Scientist: How does a small helical protein grip a site where greasy strand side chains lie among polar groups that are costly to bury without a partner? The target is a nucleotidyltransferase family protein from Verrucomicrobiae.

Target sequence: MTEELQLLRDIVTRLDAAGIDYMLTGPVALNCYAQPRMTRDIDLVVAFQLEDVARIEEVLGQGYYVSTHAAREAVMNESCFNAIHQDTLIKVDFMVRKRGDYRLHEFARRQRLKVADFDVWVVSKEDLILSKLHWARESQSERQLADVENLIATGCDAAYLRTWSAALNLTDTLTRVFP

Starting minibinder: SRELFRMIIGLKNREQAVEALRVLLEALKEGGAEDLASAYVNAIQKFLSTEEIRELFREYGLDIRDYGIDRVMPPR

Modelled complex:
């Protein structure tokens, strides 16, 4: 098991013990659905409330560096903050779950999947595709589109993708890789 | 790489944050510290405004989006 996956196991264990809901996304989640590629990025959506900010140091302070200021700002702005595992200097990205209807829907659809030898709450395949389409449109990234092609190749709910792509203004981007 | 990390976890004031940010920017120009840049900026934000951080990136000719820093600095 890679160092990154060992950290993921450690973090999700701590989040579960604290009763903090989360959803794995990004490249590690991609590896659950498509041919694996090397990544050092650990990306977690967390359902944090402002009162949870004080608990972040309790949950992560042993072994990780976390800026409480940055975590507070992230909760207030529904944005991102980071933790650094002190022994390995591996970064973990936390994205505070946004309140919009789609983001709540996405979070509710998370799947309980096996990652290596442990279970993790993971973004659904179709919602991961939608996330990558969003970033591909924003950054014009060929890698994001290649990731989408790989995800689609292993099967997908086409009706769901077309419905939510339309709602999220991603139809043109989806059509480039899924005509 | 551990030297910058020690600077980051030891930040106590604005002057140290400016020094750490300049060290980070020098490392980024040389292709180092890219994986941790957003986390280091996260810590620096306790002492520096987003405007100050963006200005220093601009002075060094670096784009915050190349390092995912735009995701961790809230809009104004």

Colleague: It has to cover the nonpolar patch while satisfying the polar groups around it. All structures and outcomes here come from computation, and no binding has been measured. The binder's first helix meets the target's Y65, I84 and the loop from Q86 to L89. Its third helix lies across the target's strand residues N82, I84 and K91 and reaches H69 and A70 in a target helix.

Scientist: What does R2Q/I8E do to the binder?

Colleague: Computed binding goes down sharply, and no reliable complex emerges. Binder R2 donates hydrogen bonds to the backbone of target Q86 and D87 and rests on L89, while binder I8 touches the target's Y65 ring. Glutamine is shorter and uncharged, and glutamate puts charge into a nonpolar contact, so either could be responsible.

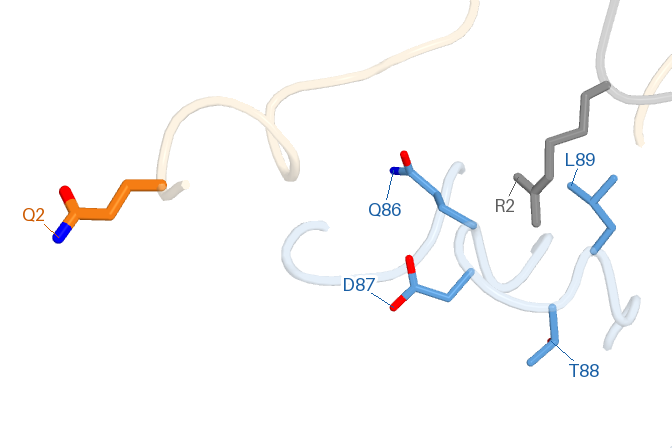
R2Q laid onto the earlier design's pose near target Q86, D87, T88 and L89, with the old side chain gray, the new one orange and target residues blue. Only one of the repeated predictions is pictured each time, with dashes for its possible hydrogen bonds; the text follows the consensus of the predictions, so the two can differ.

Scientist: And I9K/A43Y?

Colleague: It underperforms the starting design badly in silico, with no trustworthy placement. Binder I9 and A43, on different helices, both touch target Y65. Lysine brings a charge and tyrosine much more bulk, which may crowd the ring, but their effects cannot be separated.

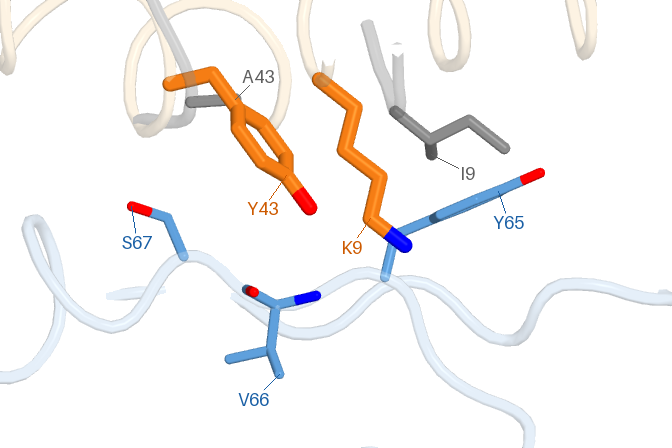
A43Y and I9K near target Y65, V66 and S67.

Scientist: How does Y40R/N42V/R71F fare?

Colleague: The modelled interface deteriorates severely, leaving the binder's position uncertain. Originally, binder Y40 lies against target I84, and binder R71 against target W135. Binder N42 touches target A70 and hydrogen-bonds to the backbone of target N82. Valine's side chain cannot make that bond, one plausible cost among these substitutions.

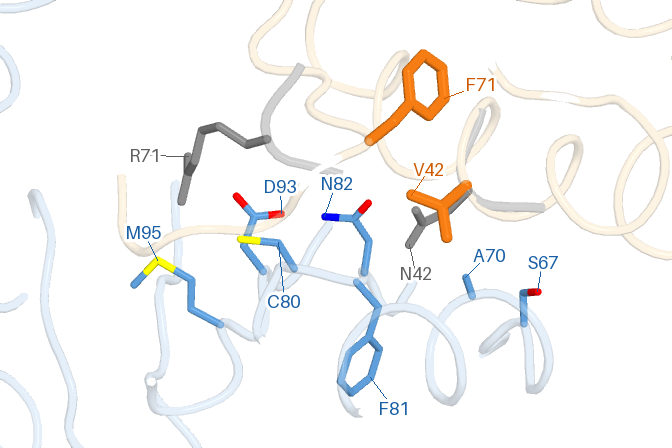
N42V and R71F laid onto the earlier design's pose near target S67, A70, C80, F81 and N82.

Scientist: What about F5Y/L36V/N42D?

Colleague: Computed binding drops steeply, without a dependable pose. Binder F5 nestles among target Y65, I84, Q86 and L89, where an added hydroxyl might lack a partner. Binder L36 covers target I84, L89 and K91, and valine has less reach. Aspartate keeps the shape of binder N42 but loses its side-chain hydrogen bond donor. These modest changes could add up.

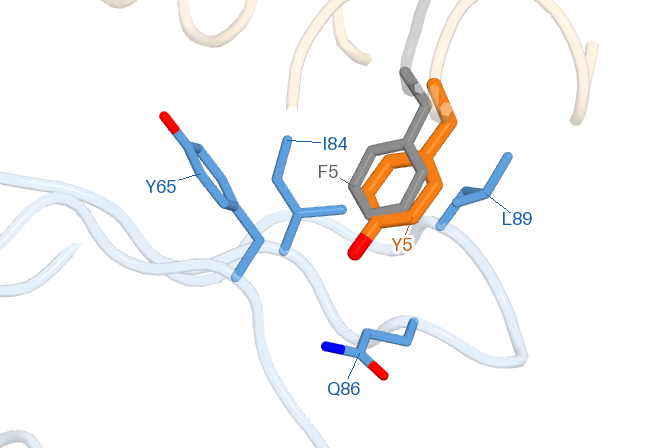
F5Y near target Y65, I84, Q86 and L89.

Scientist: What comes of F5I/A39L?

Colleague: This variant underperforms by a wide margin in silico and finds no convincing fit. Binder A39 sits against target N82, I84 and K91, close enough for its backbone to hydrogen-bond to N82. Leucine may hold the helix too far away, while isoleucine lacks the flat aromatic face of binder F5.

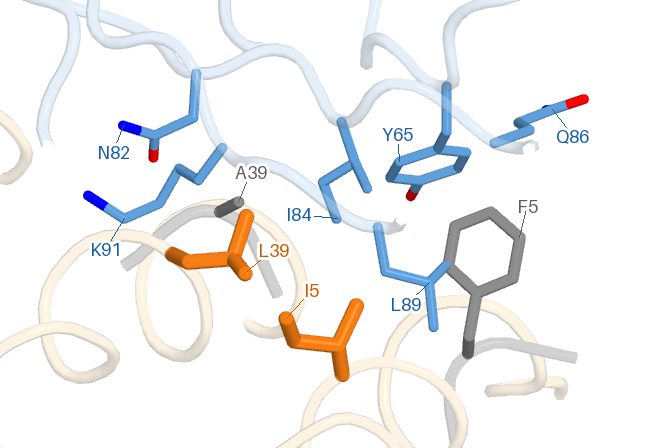
A39L and F5I near target Y65, N82, I84, Q86, L89 and K91.

Scientist: And Y40H/R71E?

Colleague: There is a large deterioration in the modelled interface, and the docking becomes unreliable. Histidine offers target I84 a smaller, more polar ring than binder Y40 does. Glutamate reverses the charge of the binder loop residue beside target W135, in a region that also holds the target's acidic D93. Weaker packing and repulsion are both possible.

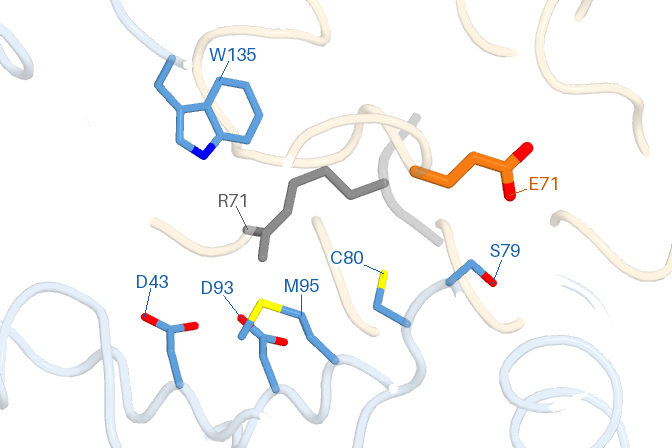
R71E near target D43, S79, C80, D93 and W135.

Scientist: What happens with S38W/A39V?

Colleague: Computed binding goes down a long way, with no well-defined complex. Binder S38 only grazes target N82 and K91, and tryptophan needs far more room. Valine enlarges the closely fitted binder A39 and is less suited to a helix. As with A39L, crowding against the target's strands is a reasonable inference, though neither substitution appears alone.

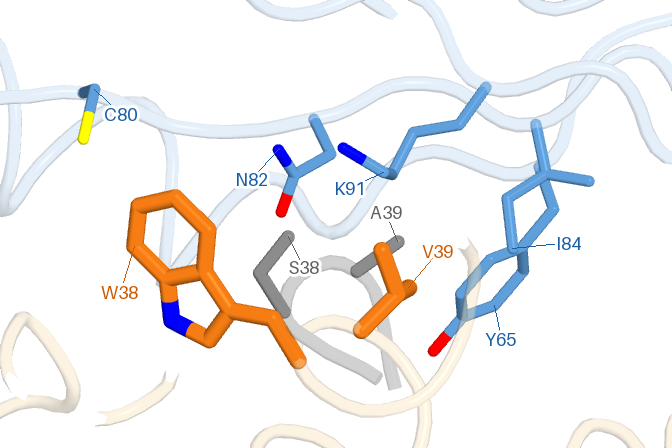
A39V and S38W near target Y65, C80, N82, I84 and K91.

Scientist: How about I8P/D35N?

Colleague: It heavily underperforms in silico, and its placement is unresolved. Proline removes a backbone hydrogen bond donor and could distort the helix that presents binder I8 to target Y65. Binder D35 has only marginal contact with target R40 and K91, but neutralizing it may give up some attraction to their positive charges.

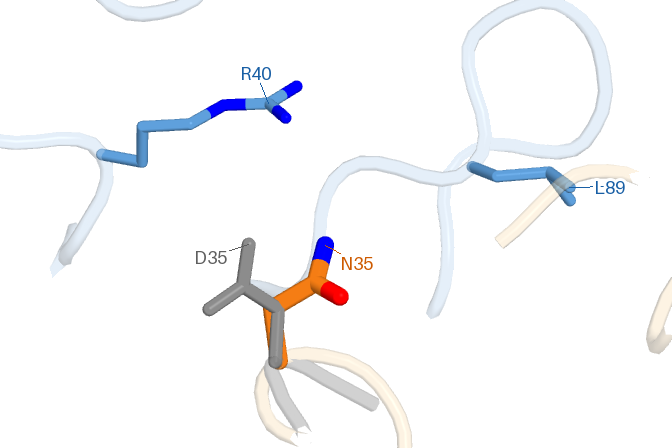
D35N laid onto the earlier design's pose near target R40 and L89.

Scientist: What does R2K/K46I give?

Colleague: The modelled interface deteriorates greatly, and the binder shifts. Its new K2 still touches target L89 but loses arginine's hydrogen bonds to the backbone of target Q86 and D87. Binder I46 keeps the contact with target H69. Elsewhere, binder L36 leaves target K91, and binder N42 loses its bond to target N82. Positive charge alone seems not to replace arginine's forked donor group, although K46I may contribute to the decline.

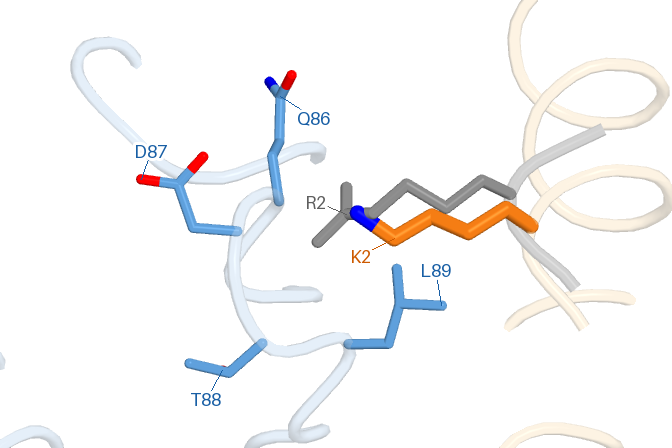
R2K near target Q86, D87, T88 and L89.

Scientist: And R2L/F5I?

Colleague: Computed binding falls far below that of the start, with no credible pose. Leucine cannot reproduce the side-chain hydrogen bonds from binder R2 to the target loop, and isoleucine probably fits the space around binder F5 less well. Both substitutions are hydrophobic, which suggests that greasiness alone is insufficient here.

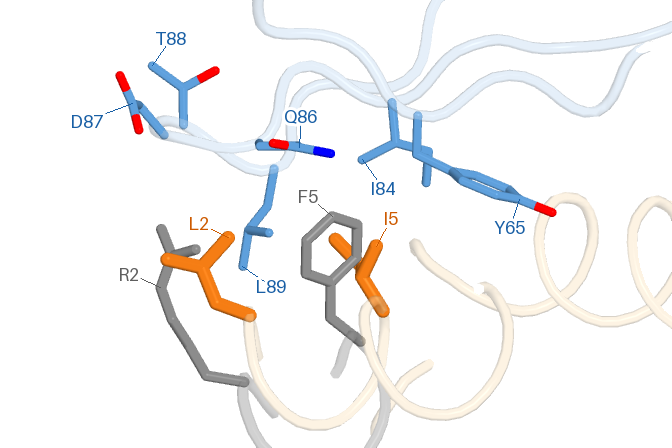
F5I and R2L near target Y65, I84, Q86, D87, T88 and L89.

Scientist: Where does F5D/N42F land?

Colleague: It underperforms drastically in silico, and the binder has no settled position. Aspartate puts a charge where binder F5 covers target I84 and L89. Phenylalanine puts a large ring where binder N42 bonds to the target's backbone. Each is a plausible mismatch with its surroundings.

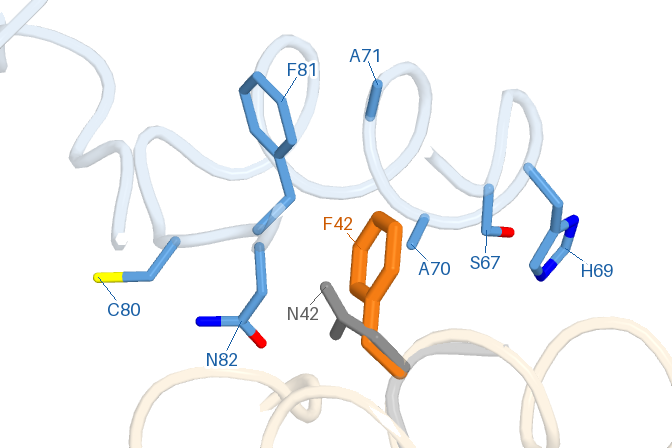
N42F laid onto the earlier design's pose near target S67, H69, A70, C80, F81 and N82.

Scientist: What about A39G/F47Y/I69V?

Colleague: Computed binding goes up, making this the best design so far, and all three substitutions carry forward. Binder G39 only brushes target N82, I84 and K91, losing alanine's packing and backbone hydrogen bond, while binder S38 gains a hydrogen bond to target K91. Binder L36 and V72 lose contact with target K91 and C80, respectively.

Scientist: Why would removing a side chain help?

Colleague: It may let the helix settle differently against the strands, which would fit the poor results with leucine and valine there. But binder positions 47 and 69, which make no consistent target contact before or after, could act through the fold. The contacts alone do not account for the gain.

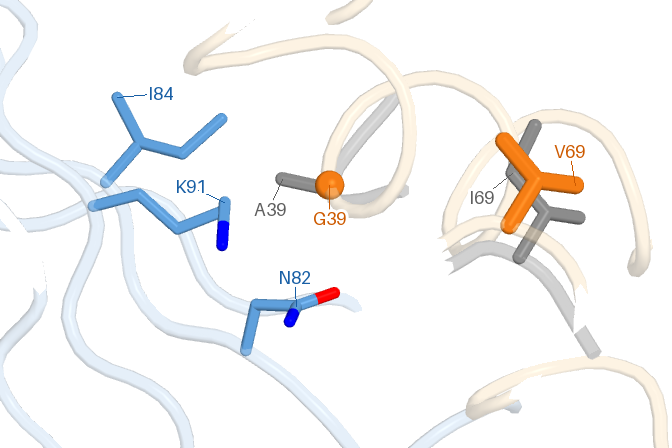
A39G and I69V, with target N82, I84 and K91.

Scientist: What does A43G/Q45M do on that background?

Colleague: The modelled interface improves, so both substitutions join the best design so far. Binder A43 presses on target Y65, whereas G43 only skims Y65 and S67. Binder Q45 hardly reaches target H69, but M45 hydrogen-bonds to it through its own backbone. Binder I8 and V72 regain contact with target Y65 and C80, respectively. Glycine may allow a closer approach, or methionine may reposition the end of the helix.

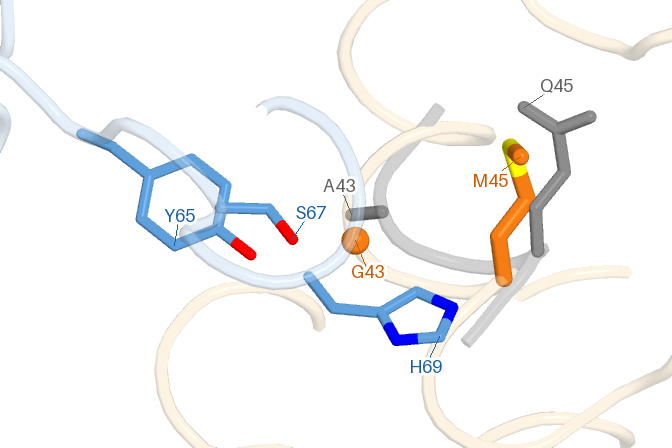
A43G and Q45M near target Y65, S67 and H69.

Scientist: And I9K/S49T?

Colleague: Against the best design so far, computed binding goes down sharply, and the pose becomes uncertain. Binder I9 gives target Y65 a compact nonpolar partner, which flexible, charged lysine may imitate poorly. Binder S49 lies in a loop without a regular target contact, so any effect of threonine is probably indirect.

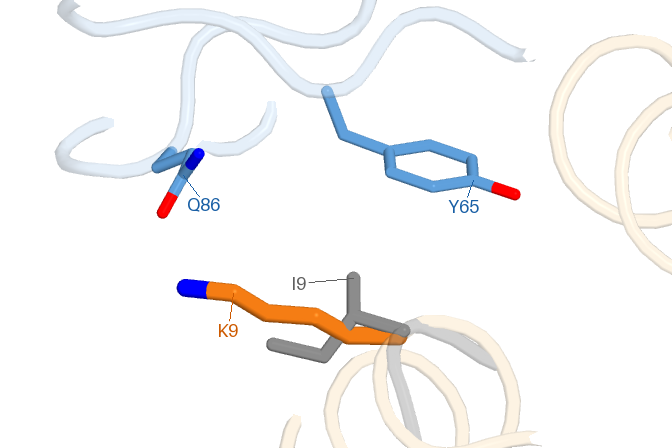
I9K laid onto the earlier design's pose near target Y65 and Q86.

Scientist: How does L4M/K46P compare?

Colleague: It strongly underperforms the best design so far in silico, yielding no reliable arrangement. Binder L4 has no lasting contact with the target, while binder K46 rests on target H69. Proline could disturb the end of the third helix, right beside the backbone hydrogen bond from binder M45, though L4M may also matter.

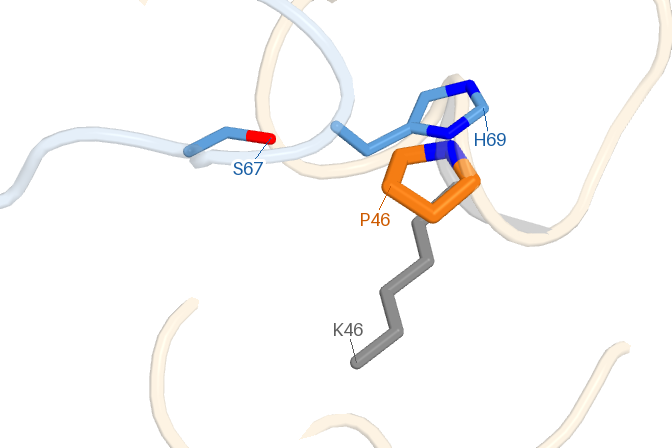
K46P laid onto the earlier design's pose near target S67 and H69.

Scientist: And L4M/I9K/K46P?

Colleague: The modelled interface deteriorates substantially relative to the best design so far, although a pose is defined. Binder K9 keeps the contact with target Y65 and adds a hydrogen bond to target Q86. Binder P46 still touches target H69, and binder M4 makes no steady contact. Lysine and proline can therefore be accommodated, and these contacts leave the decline unexplained. An extra hydrogen bond does not guarantee stronger predicted binding.

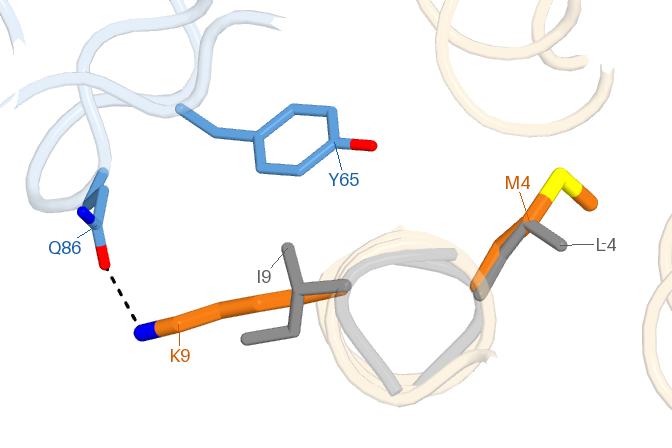
I9K and L4M, with target Y65 and Q86.

Scientist: Which design is best overall?

Colleague: The one carrying A39G/A43G/Q45M/F47Y/I69V, which far outperforms the start in silico and has a confidently predicted interface. Its N42 keeps the bond to target N82, also touches target F81, and uses its backbone to hydrogen-bond to target S67. Binder P74 rests on target N77.

Final sequence: SRELFRMIIGLKNREQAVEALRVLLEALKEGGAEDLASGYVNGIMKYLSTEEIRELFREYGLDIRDYGVDRVMPPR

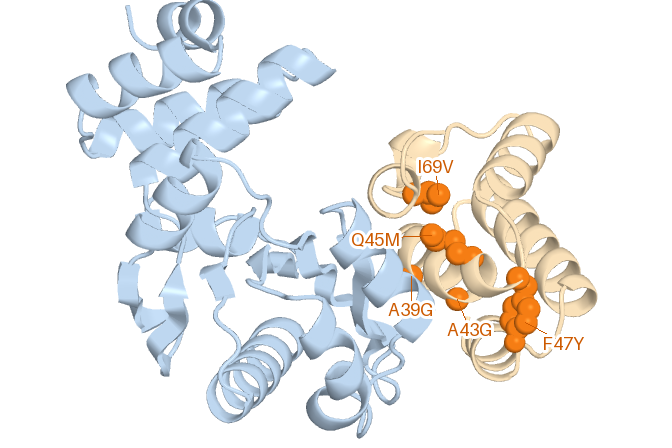
The whole final complex, with the target pale blue, the binder pale orange and side chains that differ from the start as orange spheres.

Scientist: So what does this target want from a binder?

Colleague: The predictions favor nonpolar cover for the target's Y65, I84 and L89, supplied by the binder's aromatic F5 and Y40 and aliphatic I8, I9 and L36. Around that patch they favor well-placed hydrogen bonds: binder R2 to the backbone of target Q86 and D87, binder N42 to the backbone of target N82, binder S38 to target K91, and the backbone of binder M45 to target H69, which binder K46 also touches.

They favor minimal side chains at binder positions 39 and 43, where the third helix faces the target closely. They disfavor bulk there, charge in the nonpolar patch, proline in the contacting helices, and replacing binder R2, F5 or N42. Since every variant combines substitutions, these preferences are inferences from the overall pattern.